# A nanobody against a polymerase beta nucleotidyltransferase domain

The starting design is a nanobody that sits across a helix and a neighbouring loop of its target, a polymerase beta nucleotidyltransferase domain-containing protein from Gammaproteobacteria. All structures and binding outcomes here are computer predictions, not measurements.

Target: MDCGLNERVIRQIQQVMAENPEIGKAILYGSRAKGNYRNGSDIDLTLIADNEASLILDSIYQLDEQLDALFLPYSFDLSILSEIDNSNLVQHIQRVGVVFYQKISKNSVEIS

Starting nanobody: EVQLVESGGGLVQAGGSLRLSCVASGIDLSDQVMAWYRQPPGNERDWVATIVDDSTTYADSVKGRFTVSRDNAKNTLYLQMNSLEPEDTATYYCWDLDGRIWGQGTLVTVSS

In silico complex, binder last:
């Protein structure tokens, strides 16, 4: 993924997301997903709940606090995909979005 | 074995300047997420600054006075501290976020 982020930064963000079991997937969009980012570009991430889990506004606040505690030189724009009302934004995410994080489920290796 | 060794601390008058160094061994700093923290006497460690690649960010209390930089050829992280205040008195530590490694610290004392 060429999103302008150091691979160690990506790993640290993914590890924070893995600490939140309600998150099933995170989609990167915006300039970093399109490849036209600048040094000061936001990290735009929209979240998809894990299967039988739910994401609520407090889930976003908790994730934002955890990412802030990494003290990285980047700003995050976090949302819940199912809560986005702006149809143009949803179409943009569908067109240019890339999977940034996918939870490894207990069934990811085999189907029982 | 990875080690981080800070140096350059000492006694300085308010308004003065110091440059701290953090020399790494056993790891290449060039692509690491590196930070400076400080621990005032009797208090918790506080974040000061982070550098990754060419991007930096600073705690509000030090913005405009402190500059973090890195010399990859010398595998060394620097903290230039200007316009020092008595409240900057602390033991300063460098931190490798990905490796979760602290240095031993270097004491900075700012007298009024």

Numbering runs sequentially along each chain, not by an antibody scheme. On the helix side, nanobody D31 and Q32 in CDR1 meet target R8, while CDR3 puts L97 against target Q12 and D98 against R8, R11 and Q12. CDR2 residues T50, V52, D53, S55 and T57 cover target N6, V9, F71, P73 and Y74, and framework W47 leans on F71. Mutations are always in the nanobody, and each mutant is built on and compared with the reference, the best design so far.

## L97H

L97 rests against target Q12. With histidine here, the nanobody is predicted to bind worse. H97 keeps the packing and adds a hydrogen bond to Q12, so the contacts do not explain the loss.

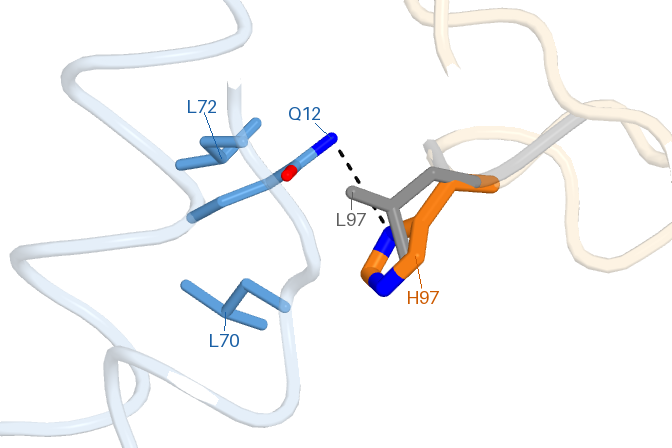
L97H, with the old side chain gray, the new one orange, and target Q12, L70 and L72 blue. Dashes in these pictures mark polar contacts in a single prediction; a bond that most other predictions lack is treated as absent in the text.

## D31M and V52L

D31 forms a salt bridge with target R8, and V52 nestles among target N6, V9, P73 and Y74. The mutant scores far below the reference and has no reliable pose. Losing the charge pair or crowding the site around position 52 could each be responsible.

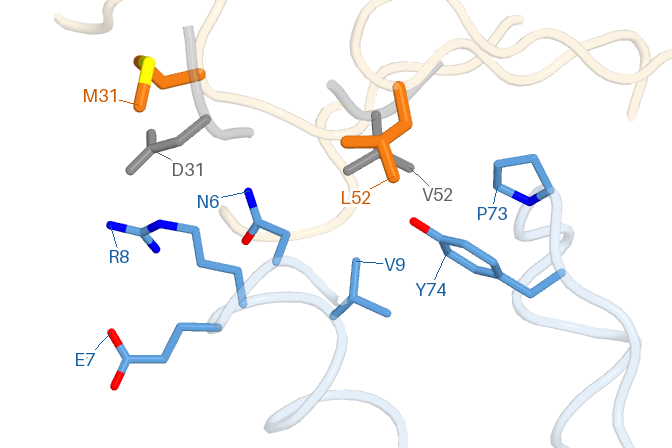
V52L and D31M near target N6, R8, V9, P73 and Y74.

## D31Q, V52I and D53K

Besides D31 on target R8 and V52 on the V9/P73 patch, this changes D53, which hydrogen-bonds to target N6. Predicted affinity is lower. The nanobody docks differently, with Q31 at target K25 and N51, I52 on I48 and L81, and K53 at the A49 and D50 backbone. The move suggests that the trio suits the original site poorly.

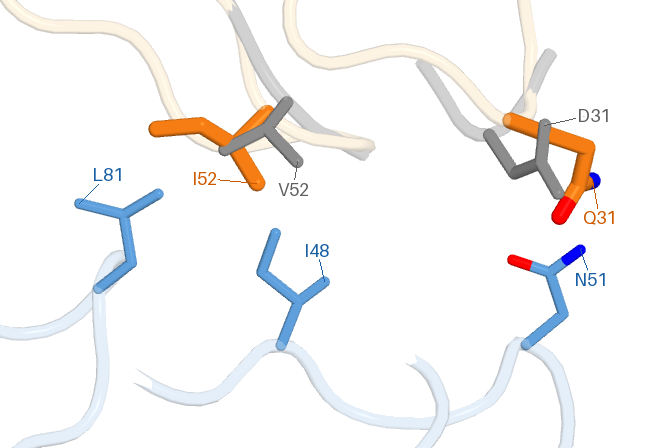
V52I and D31Q near target I48, N51 and L81, with the old binder laid onto the new pose.

## D31L and D98T

Both aspartates pair with target R8, and D98 also reaches R11 and Q12. This is a much poorer predicted binder, with no dependable placement. Removing both acids probably leaves the arginines without partners.

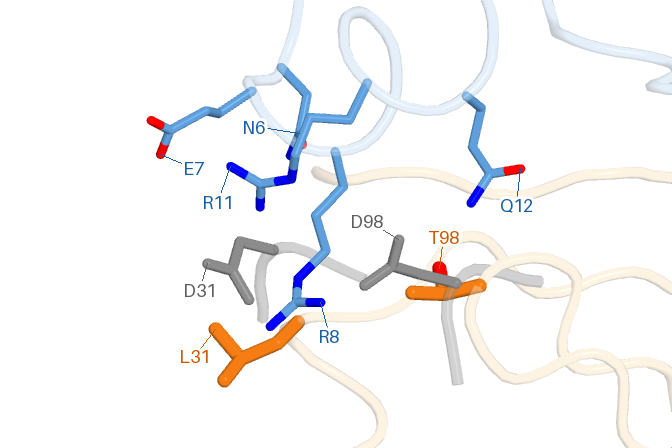
D98T and D31L near target N6, R8, R11 and Q12.

## L97E

The leucine lying on target Q12 becomes an acid. The modelled interface deteriorates sharply. E97 still touches Q12, but nanobody D98 loses its hydrogen bond there, perhaps because the adjacent carboxylates repel.

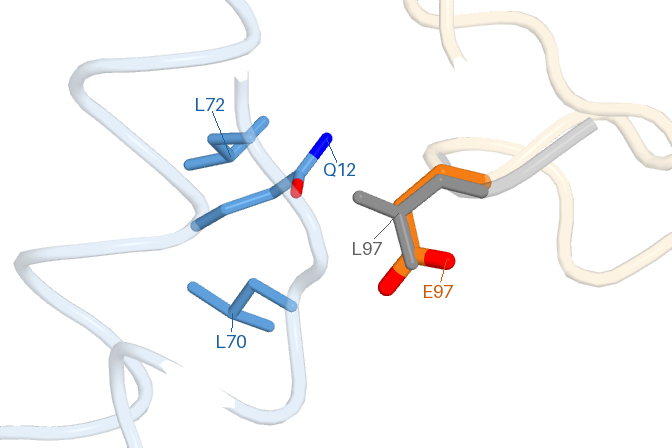
L97E beside target Q12, L70 and L72.

## S55D

S55 in CDR2 lies against target P73. The mutant is predicted to bind better and becomes the reference. D55 keeps P73 and adds both packing and a hydrogen bond to target Y74. A carboxylate is a good acceptor for a tyrosine hydroxyl, which likely accounts for the gain.

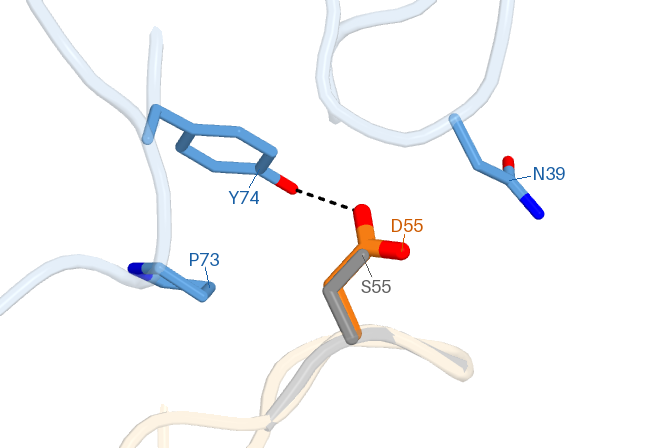
S55D beside target N39, P73 and Y74.

## L97F

Phenylalanine replaces the leucine at target Q12. Predicted affinity is far lower, and no convincing complex forms. The rigid ring may fit poorly against the helix.

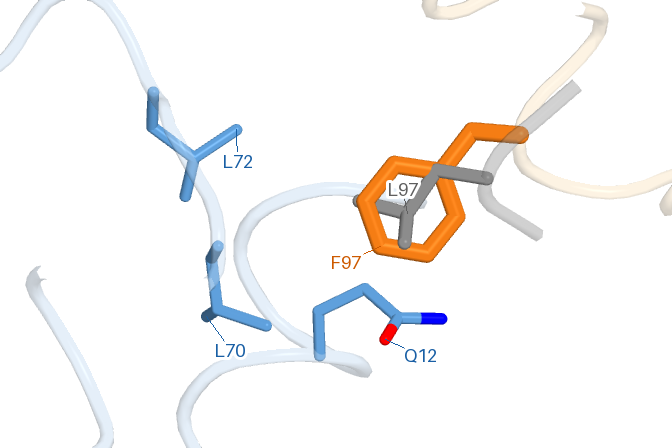
L97F beside target Q12, L70 and L72.

## Q32P and T57I

Q32 hydrogen-bonds to target R8, and T57 rests on target P73. The pair scores far below the reference and leaves the pose uncertain. Proline could distort CDR1, though its effect cannot be separated from the isoleucine's.

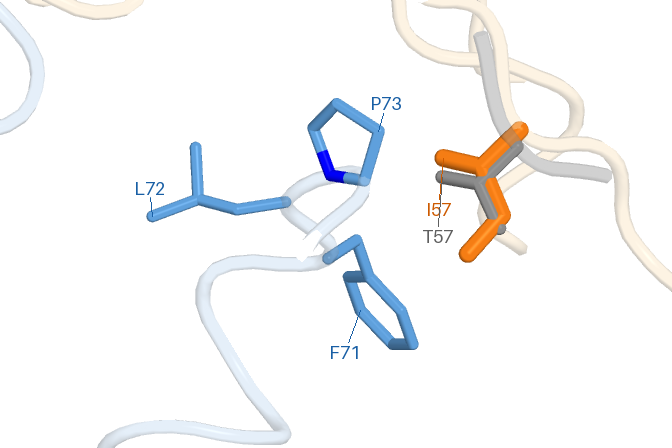
T57I beside target F71, L72 and P73.

## L97S

The leucine against target Q12 shrinks to serine. Predicted binding is essentially unchanged, and the reference keeps leucine. S97 hydrogen-bonds to Q12 while nanobody D98 loses its salt bridge to target R11, so gains and losses may cancel.

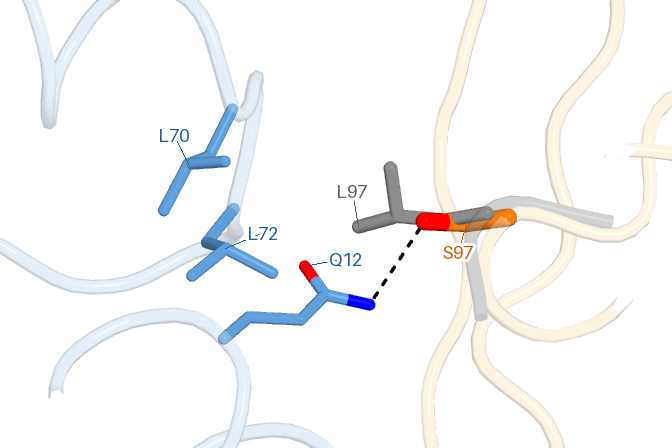
L97S beside target Q12, L70 and L72.

## D31E, T57M and L97Y

The old residues contact target R8, P73 and Q12, respectively. The mutant is predicted to bind much worse. Locally it looks good: E31 keeps the salt bridge, M57 and Y97 reach target L72, and Y97 hydrogen-bonds to the L70 and F71 backbone. However, nanobody V52 and D55 both lose their packing on target Y74, which may outweigh those additions.

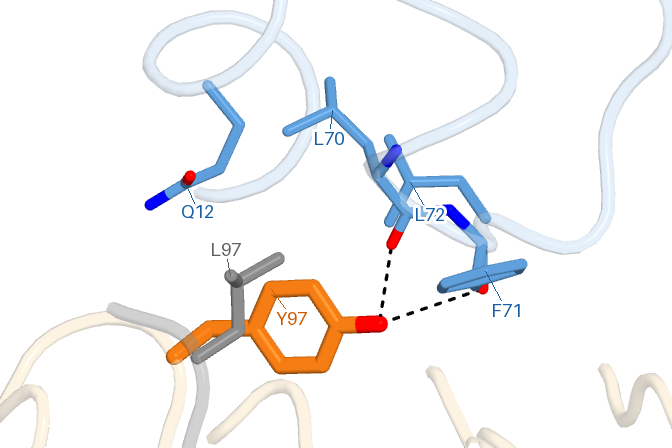
L97Y among target Q12, L70, F71 and L72.

## V33M and L97M

V33 in CDR1 only grazes target R8, V9 and L72, while L97 sits on Q12. The modelled interface deteriorates badly. M33 presses on R8, and M97 makes only glancing contacts. Nanobody D31 loses its R8 salt bridge and its backbone bond to target N6, suggesting that a long side chain at 33 disturbs CDR1.

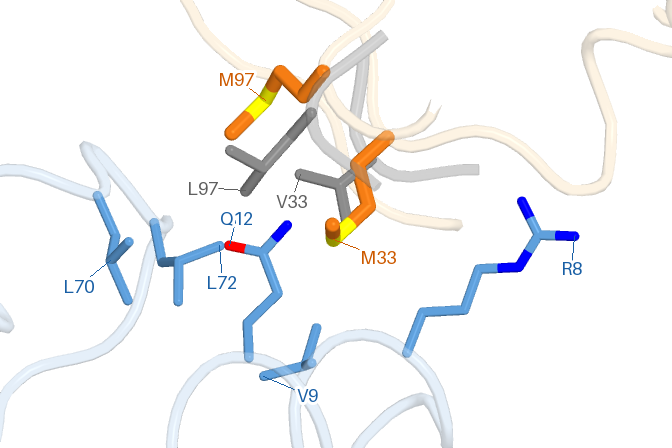
V33M and L97M near target R8, V9, Q12 and L72.

## T50N, D53G and L97I

T50 hydrogen-bonds to the backbone of target F71, D53 bonds to N6, and L97 touches Q12. Predicted affinity is much lower, with no trustworthy pose. Two CDR2 hydrogen bonds are at risk together, but no single mutation can be blamed.

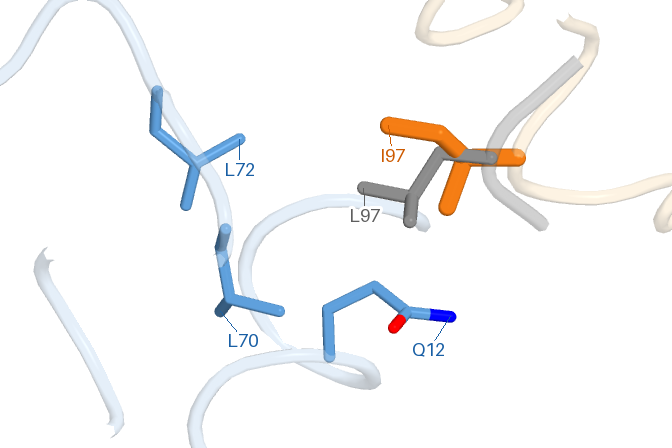
L97I near target Q12, L70 and L72, with the mutant laid onto the earlier pose.

## V33W and D55Q

V33 brushes target R8, V9 and L72, and D55 holds P73 and Y74. The result is a far poorer predicted binder that finds no clear position. Tryptophan is plausibly too large for the gap, and glutamine may weaken the bond to Y74.

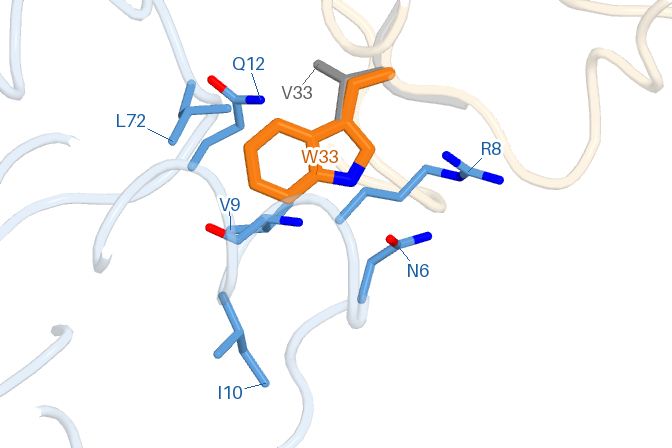
V33W near target R8, V9 and L72, superposed on the earlier pose.

## V52E and T57D

Both residues touch target P73, and V52 also meets N6, V9 and Y74. The mutant scores far below the reference, without a credible pose. Two more acids beside nanobody D53 and D55, on a largely nonpolar patch, are probably costly to bury.

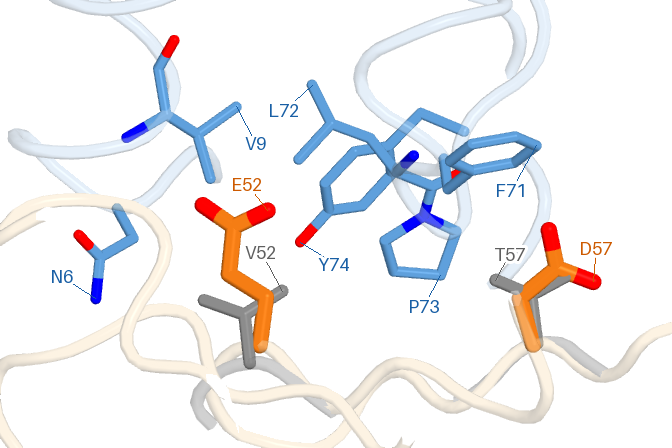
V52E and T57D near target V9, P73 and Y74, superposed on the earlier pose.

## Q32R, T57V and D98E

Q32 bonds to target R8, T57 lies on P73, and D98 engages R8, R11 and Q12. The modelled interface improves, and all three mutations join S55D in the reference. E98 keeps both salt bridges, V57 stays on P73, and nanobody V33 and D53 gain packing on target L72 and N6, respectively. Valine may suit the proline ring better than threonine does, whereas R32 puts a like charge beside R8. The individual contributions are unresolved.

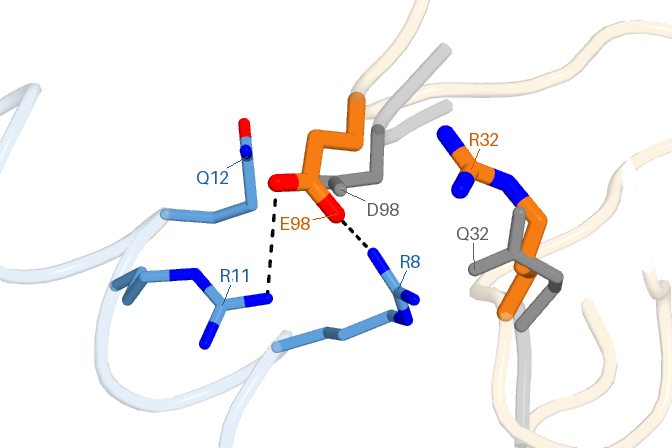
D98E and Q32R beside target R8, R11 and Q12.

## T56G and E98D

T56 in CDR2 scarcely reaches target P73, and E98 pairs with R8 and R11. This mutant is predicted to bind far worse. D98 keeps both bridges and regains target Q12, but G56 has no stable contact, and three others go: D31 to target N6, V52 to Y74 and D55 to P73. Since aspartate served in earlier references, glycine loosening CDR2 is a reasonable but unproven explanation.

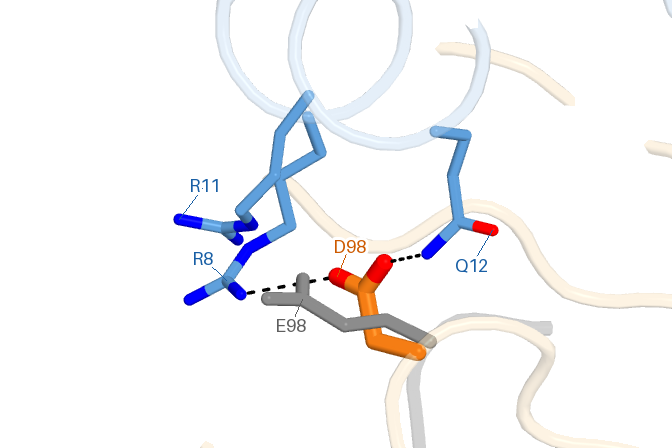
E98D beside target R8, R11 and Q12.

## R32M and V33I

R32 lies against the like-charged target R8, and V33 touches target L72. Predicted affinity is higher, and both mutations enter the reference. M32 makes little contact, I33 packs against R8, V9 and L72, and nanobody D31 gains a backbone hydrogen bond to R8. Relief of repulsion and a better-filled gap may both contribute.

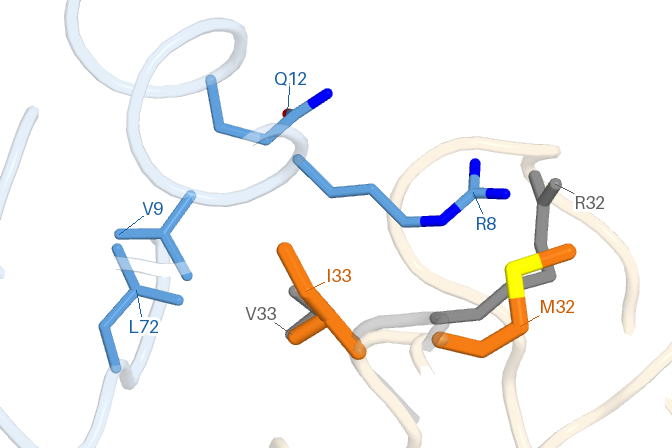
V33I and R32M near target R8, V9 and L72.

## M32F, T50N and V57L

M32 skims target R8, T50 bonds to the F71 backbone, and V57 rests on P73. The mutant scores far below the reference, and its pose is unresolved. Both mutants carrying T50N end this way, hinting that threonine matters, although each has other changes.

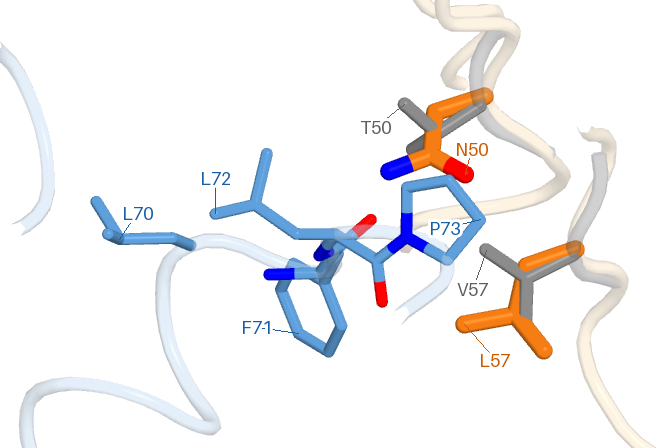
V57L and T50N near target F71, L72 and P73, superposed on the earlier pose.

## M32W and L97N

M32 is at the fringe of target R8, and L97 sits on Q12. The modelled interface deteriorates greatly. W32 packs against R8 and N97 hydrogen-bonds to Q12, so the contacts offer no clear reason.

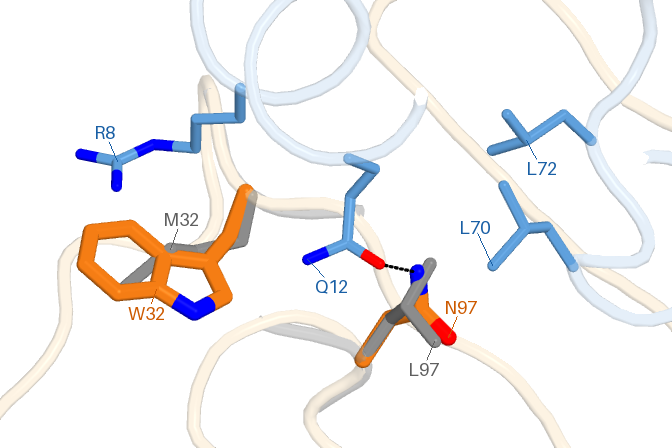
L97N and M32W near target R8, Q12, L70 and L72.

## The best design and what the target wants

Best design: EVQLVESGGGLVQAGGSLRLSCVASGIDLSDMIMAWYRQPPGNERDWVATIVDDDTVYADSVKGRFTVSRDNAKNTLYLQMNSLEPEDTATYYCWDLEGRIWGQGTLVTVSS

It carries Q32M, V33I, S55D, T57V and D98E, has a confidently modelled interface, and is predicted to bind far better than the start.

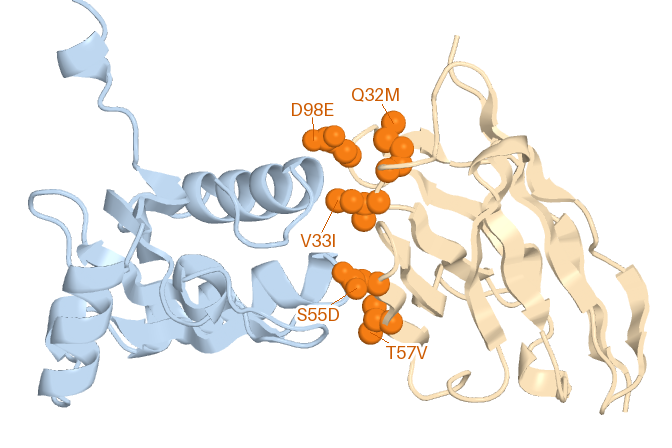
The final complex, with the target pale blue, the nanobody pale orange and the mutated side chains as orange spheres.

The predictions favor acids at nanobody positions 31 and 98, both pairing with target R8 and the latter also with R11. They favor compact, branched hydrophobic residues on the nonpolar patch: I33 against target V9 and L72, V52 against V9, P73 and Y74, and V57 on P73, with framework W47 covering F71. Short polar side chains secure the edge, with T50 bonding to the target's F71 backbone, D53 to N6 and D55 to Y74. Only the gain from S55D is isolated; the other preferences are inferred from combined mutations or retained contacts.

At nanobody position 97, leucine and serine do about equally well, while histidine, glutamate and phenylalanine lower predicted affinity. The combined mutants also argue against stripping the acids facing the arginines, placing charge at 52 and 57, putting methionine or tryptophan at 33, and introducing proline into CDR1 or glycine into CDR2. Above all, the predictions favor keeping the hold on target R8 and Y74 over adding contacts elsewhere.